Mutations in a minibinder against a RelE/ParE family toxin

The target was a type II toxin-antitoxin system RelE/ParE family toxin from the DPANN group.

Target sequence: MKLEELKKIVKEKIENLEFVPYFSSKFEQRPYLTKELVKFSLKDFDNYLGFQKHFVKGTSRFRIGIKLSGKYVLVVVLEIEKEHLNIVTAWKTSRKWQKAIQK

Starting binder sequence: DEEFDRLDPEFLIAVLRLLIRLFPSDREELLRALNDIRRRFGGRFFANLSGRSPEARAEAREAFAFFQRIMRRFAARNQ

This is the structural model for those sequences.
């Protein structure tokens, strides 16, 4: 699967997001993380950096990197279902620039 | 790592610029919101929250709650 094919699938299903039952517990650990941020980031198709496909218990999971800025990338993990996207988790990363800033 | 959960002004600016890309007709409103956040919360967004006093953490949570209200408002505009 190529990145443009993934974007097409996400575009078709972006209005039908479901979040795993325990996604809300991640909000307490990651105050920046909201369902709205995940949805808006997924809609920013021109800033998709790439993805990794990963198999979990016979289901394909997609780890998608979405550029927010020169410093921040939002990583979203989702499963593609017949009628919706199932959001498993998300986090921000800035390790490259954080390390450079912190020297 | 605590840096993954850090709230800072660069992240907030990045998210507001994302909203401008998604809602370009609302650019002026979003820029006003950015300026309002900067005025109201100032340098609190420039601080690393790890190891901060309870008062500093409370101020950061208030700033983030204000940000979340903006996000919800624009989510409602998307239907």
């Amino acid at each position: 699967m190529k990145l443009e094919e993934l974007k097409k699938i996400v575009k078709e299903k972006i209005e039908n997001l479901e979040f795993v039952p325990y996604f809300s517990s991640k909000f307490e650990q990651r105050p920046y993380l909201t369902k709205e941020l995940v949805k808006f980031s997924l809609k920013d198709f021109d800033n998709y950096l790439g993805f990794q496909k990963h198999f979990v218990k016979g289901t394909s999971r997609f780890r998608i990197g979405i550029k927010l800025s020169g410093k921040y990338v939002l990583v979203v993990v989702l499963e593609i279902e017949k009628e919706h996207l199932n959001i498993v988790t998300a986090w921000k990363t800035s390790r490259k620039w954080q390390k450079a800033i912190q020297k | 790592d605590e840096e993954f959960d850090r709230l800072d002004p660069e992240f907030l600016i990045a998210v507001l610029r994302l909203l401008i890309r998604l809602f370009p007709s609302d650019r002026e409103e979003l820029l006003r919101a950015l300026n309002d956040i900067r005025r109201r919360f100032g340098g609190r967004f420039f601080a690393n929250l790890s190891g901060r006093s309870p008062e500093a953490r409370a101020e950061a949570r208030e700033a983030f709650a204000f940000f979340q209200r903006i996000m919800r408002r624009f989510a409602a505009r998307n239907q």

All structures and changes in binding described here were predicted by computation, and none was measured.

1. Aspartate in place of the binder's Glu10 left the score essentially unchanged. Glu10, in helix 1, had packed against the target's Lys71 and formed a salt bridge with it. The shorter aspartate kept only the bridge, suggesting that charge mattered more than length. The starting design remained the current lead.

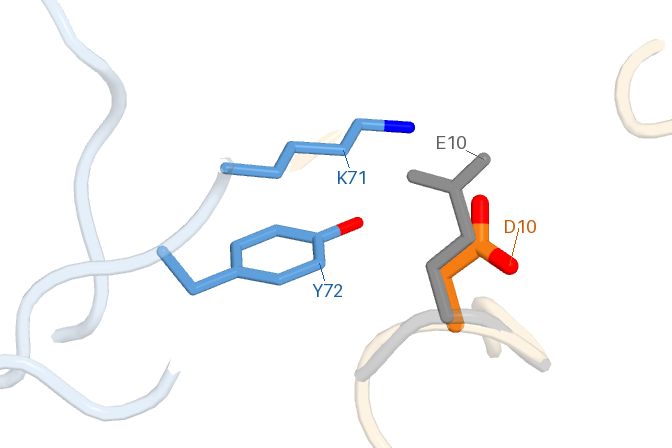
Aspartate in place of Glu10 near target Lys71 and Tyr72, with the old side chain gray, the new one orange and target residues blue. These views use one predicted model apiece and draw its polar contacts as dashes; a bond that most other predictions lack is treated as absent in the text.

2. Glutamate in place of Leu22 was far inferior by the score. This helix 1 leucine had rested on the target's Phe40 and Lys43, and the mutant could not be placed reliably. A carboxylate was probably a poor partner for the aromatic ring, despite the nearby lysine.

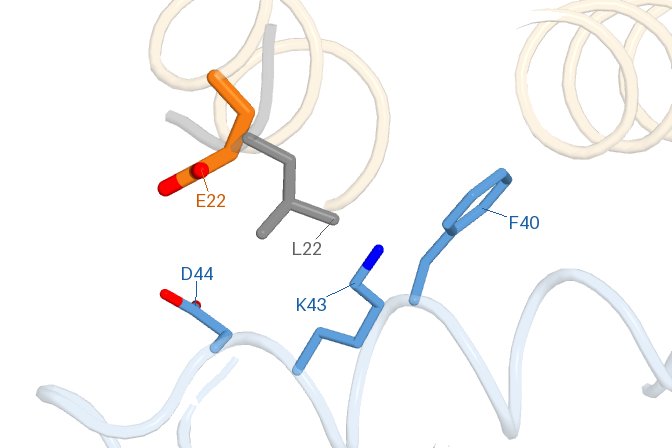
Glutamate in place of Leu22, overlaid on the earlier pose, with target Phe40, Lys43 and Asp44.

3. Tyrosine in place of Phe67 gave a design superior by the score. The phenylalanine, in helix 3, had made no consistent target contact. Tyrosine packed against the target's Tyr32 and hydrogen-bonded to its backbone, so the added hydroxyl plausibly anchored the ring. Although binder Val15 lost its packing on target Leu37, this design became the current lead.

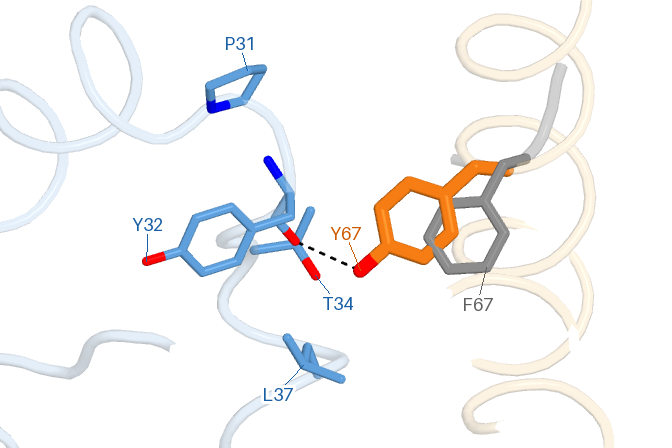
Tyrosine in place of Phe67, with target Pro31, Tyr32, Thr34 and Leu37.

4. With lysine in place of Arg21 and leucine in place of Phe74, the design was far inferior to the current lead. Lysine preserved the salt bridge from helix 1 to the target's Asp44, but leucine lost the contact that Phe74, in helix 3, had made with target Phe40. Binder Leu22 also left target Lys43. Reduced coverage of Phe40 may have been costly, though neither mutation was tested alone.

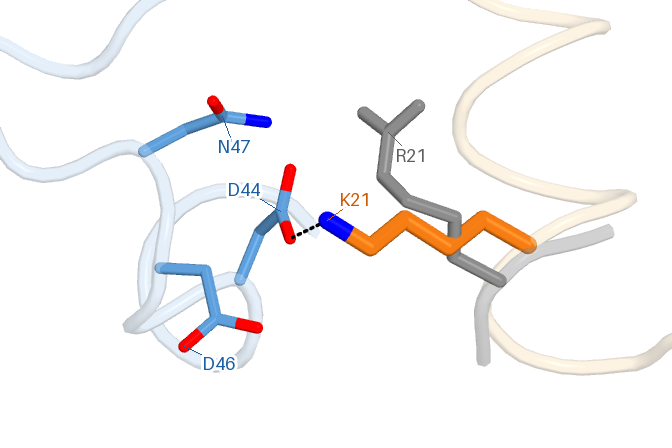
Lysine in place of Arg21, with target Asp44, Asp46 and Asn47.

5. Aspartate in place of Leu18 scored as far inferior. The helix 1 leucine had packed on the target's Phe40 and Asp44, whereas aspartate lay against target Leu68 and Ser69, hydrogen-bonding to the serine. Among other rearrangements, binder Glu10 lost its salt bridge. The new polar contacts apparently could not make up for the lost hydrophobic packing.

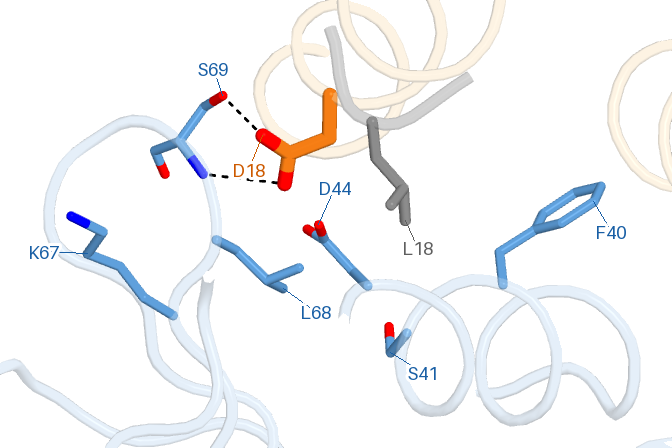
Aspartate in place of Leu18, with target Phe40, Ser41, Asp44, Lys67, Leu68 and Ser69.

6. Aspartate in place of Arg21 was also far inferior by the score. The salt bridge to the target's Asp44 disappeared, and no steady contact replaced it. A short, negative side chain was presumably ill suited to facing another carboxylate.

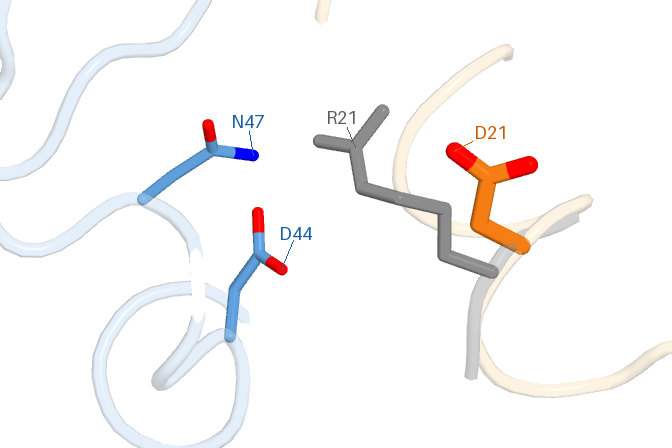
Aspartate in place of Arg21, with target Asp44 and Asn47.

7. Glutamate in place of Phe4, together with valine in place of Phe11, produced a far inferior score. Phe4, in the N-terminal loop, had packed on the target's Lys92, which glutamate only grazed. Phe11, in helix 1, had reached target Tyr32, Leu37, Leu68, Tyr72 and Lys92, but valine retained just Tyr72 and Lys92. An underfilled pocket was a likely cause, although the two effects could not be separated.

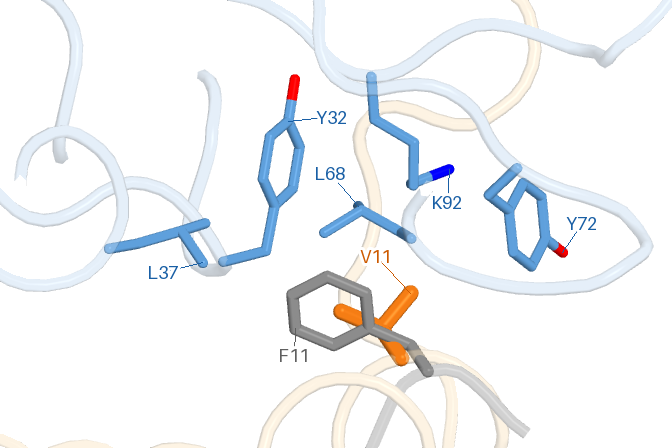
Valine in place of Phe11, with target Tyr32, Leu37, Leu68, Tyr72 and Lys92.

8. The design with leucine in place of Val15 and isoleucine in place of Arg21 was far inferior by the score. No dependable pose emerged. Val15, in helix 1, had only brushed the target's Leu37, while Arg21 had paired with target Asp44. Isoleucine could not supply that charge, but the larger leucine may also have contributed.

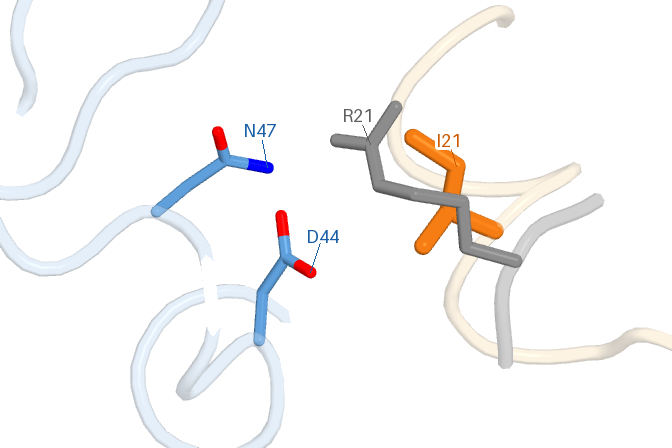
Isoleucine in place of Arg21, overlaid on the earlier pose, with target Asp44 and Asn47.

9. Lysine in place of Leu19 and glutamine in place of Met71 together scored as far inferior. Leu19, in helix 1, had touched the target's Phe40, and Met71, in helix 3, had spanned target Glu36, Leu37 and Phe40. The mutant's placement was uncertain, perhaps because two polar groups now faced a largely hydrophobic patch.

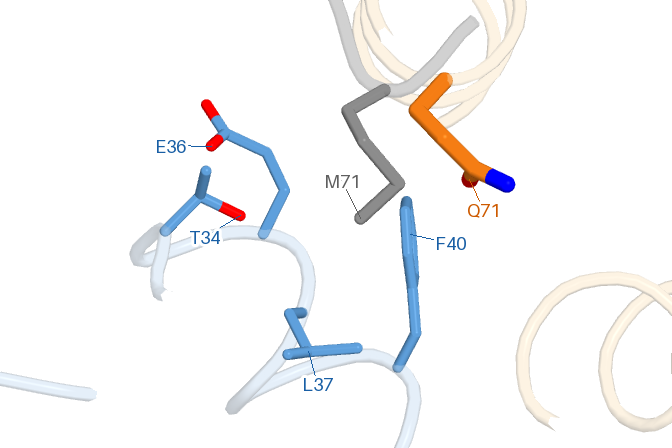
Glutamine in place of Met71, overlaid on the earlier pose, with target Thr34, Glu36, Leu37 and Phe40.

10. Phenylalanine in place of Leu22 was far inferior to the current lead. The ring kept leucine's contacts with the target's Phe40 and Lys43 and added Asp44, but binder Met71 and Phe74 both lost contact with Phe40. Taken with the glutamate result, this suggested that the position needed leucine's moderate size as well as its hydrophobicity.

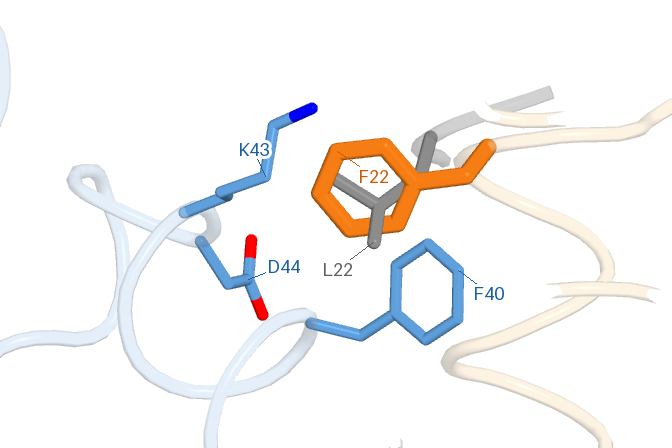
Phenylalanine in place of Leu22, with target Phe40, Lys43 and Asp44.

11. Serine in place of Phe11 gave a far inferior score. The complex could no longer be modelled with confidence. Like valine, serine was probably too small for the pocket that phenylalanine had filled between the target's Tyr32, Leu37, Leu68, Tyr72 and Lys92, and here no second mutation clouded the result.

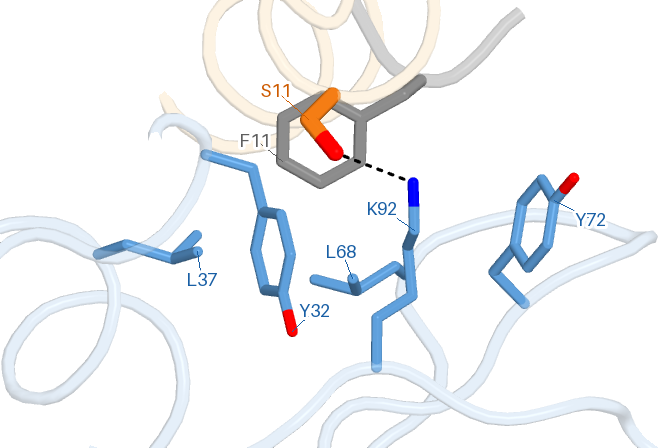
Serine in place of Phe11, with target Tyr32, Leu37, Leu68, Tyr72 and Lys92.

12. By the score, isoleucine in place of Ala75 was far inferior. Both residues packed from helix 3 onto the target's Glu36. With isoleucine, however, binder Phe4, Tyr67 and Met71 lost their packing on target Lys92, Tyr32 and Leu37, respectively, although binder Val15 regained Leu37. The branched side chain may have wedged the helix away.

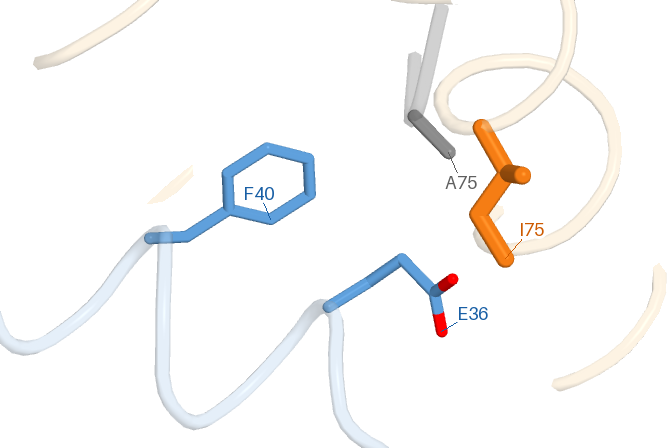
Isoleucine in place of Ala75, with target Glu36 and Phe40.

13. Leucine in place of Phe64, combined with serine in place of Ala75, scored about level with the current lead. Both helix 3 positions kept their partners, leucine on the target's Pro31 and serine on its Glu36. The proline seemed not to require an aromatic ring, and serine was evidently small enough to fit. Neither mutation was carried forward.

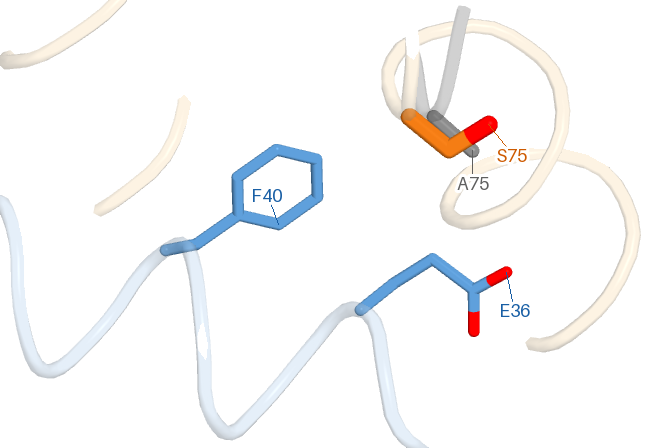
Serine in place of Ala75, with target Glu36 and Phe40.

14. Methionine in place of Leu19 and arginine in place of Phe23 made the design far inferior by the score. Both original residues had packed on the target's Phe40, and neither replacement did. Arginine, in the loop after helix 1, also brought its positive charge close to target Lys43. The binder shifted, and its Tyr67 lost the backbone hydrogen bond. A new salt bridge between binder Asp26 and target Lys43 apparently did not compensate.

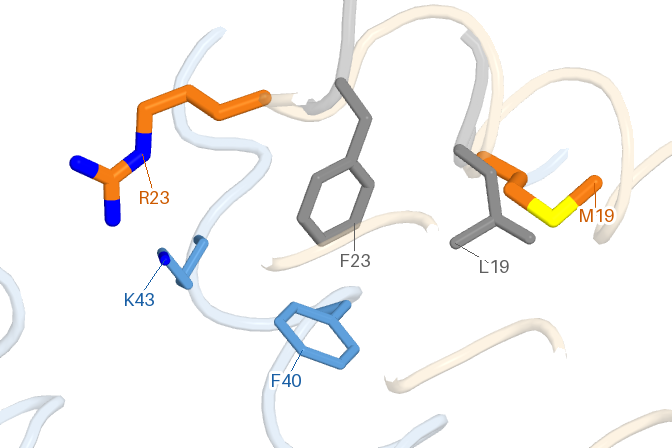
Arginine in place of Phe23 and methionine in place of Leu19, with target Phe40 and Lys43.

15. Isoleucine in place of Gln68 made no appreciable difference to the score. This helix 3 glutamine had no persistent contact in the current lead, and isoleucine only skimmed the target's Thr34, suggesting a peripheral position. Binder Phe4 lost its packing on target Lys92 without evident cost. The mutation was not retained.

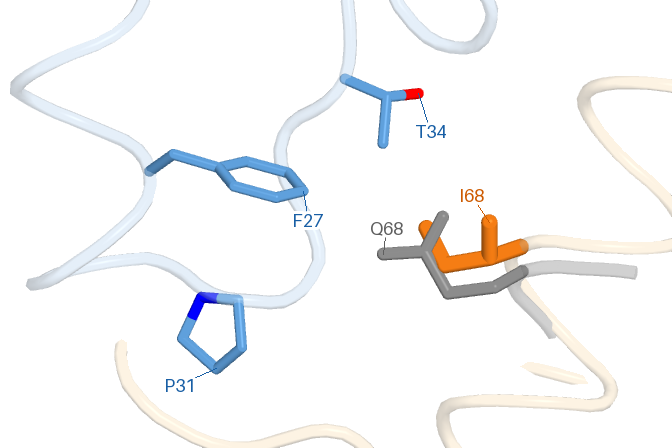
Isoleucine in place of Gln68, with target Phe27, Pro31 and Thr34.

16. Leucine in place of Ala14, with arginine in place of Met71, was far inferior by the score. The mutant had no reliable docking position. Ala14, in helix 1, had sat against the target's Leu68, where leucine may have been too bulky. Arginine, like glutamine earlier, may have been too polar for methionine's site on target Leu37 and Phe40. Either mutation could have been responsible.

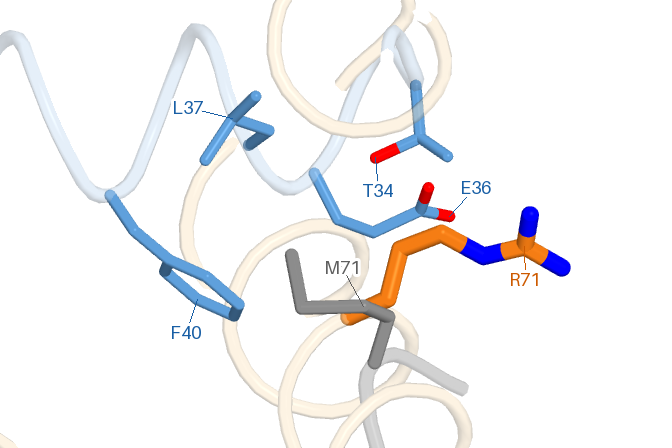
Arginine in place of Met71, overlaid on the earlier pose, with target Thr34, Glu36, Leu37 and Phe40.

17. Glycine in place of Ala56 and glycine in place of Ala75 yielded a design superior by the score. Position 56, in helix 3, had no steady target contact before or after. At position 75, packing on the target's Glu36 gave way to faint contact with Glu36 and Phe40. The contacts did not explain the gain, and neither glycine could be credited alone, though the result fitted a preference for little bulk at position 75. This design became the current lead.

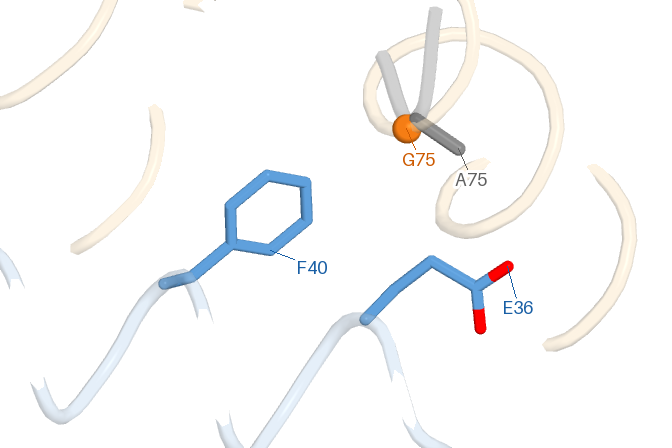
Glycine in place of Ala75, with target Glu36 and Phe40.

18. Glutamine in place of Phe64 and arginine in place of Gln68 left the score about where it had been. Packing of position 64 on the target's Pro31 became marginal, and arginine lost Gln68's slight contacts with target Pro31 and Thr34. This edge of the interface again appeared tolerant, and the current lead was kept.

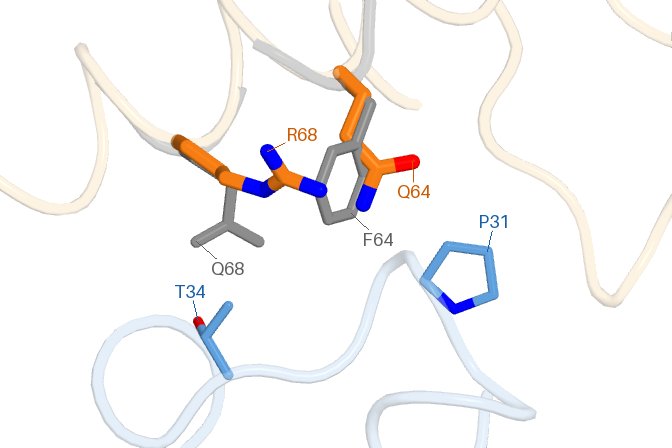
Glutamine in place of Phe64 and arginine in place of Gln68, with target Pro31 and Thr34.

The best design overall was design 17, carrying tyrosine in place of Phe67 and glycine in place of both Ala56 and Ala75. It was far superior to the starting design by the score, and its interface was predicted with confidence.

Final binder sequence: DEEFDRLDPEFLIAVLRLLIRLFPSDREELLRALNDIRRRFGGRFFANLSGRSPEGRAEAREAFAFYQRIMRRFGARNQ

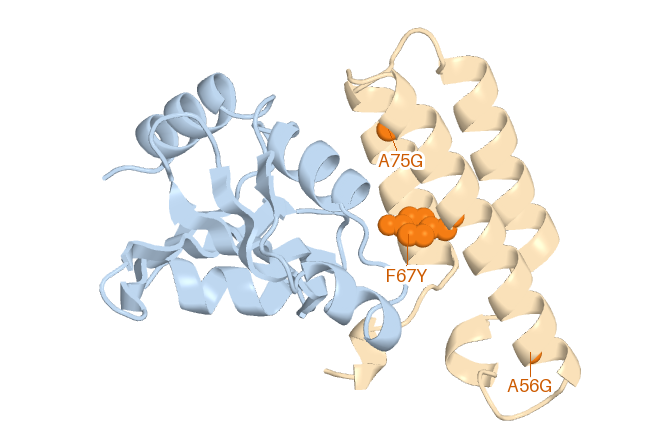
The final complex, with the target pale blue, the binder pale orange and side chains differing from the start as orange spheres.

For this target, the predictions favored two hydrophobic anchors. One was a large aromatic side chain at binder position 11, filling the pocket around target Tyr32, Leu68 and Tyr72. The other enclosed target Phe40 with binder Leu18, Leu19, Leu22, Phe23, Met71 and Phe74, of which only Leu18 and Leu22 were tested singly. Around these, the predictions favored tyrosine at binder position 67 to reach the target's Tyr32 backbone, arginine at 21 opposite target Asp44, and a small residue at 75. Either acid served at binder position 10 opposite target Lys71, and positions 64 and 68 tolerated varied side chains. The predictions disfavored shrinking binder position 11, placing charged or polar groups against target Phe40, reversing the charge at binder position 21, and adding bulk at 22 or 75.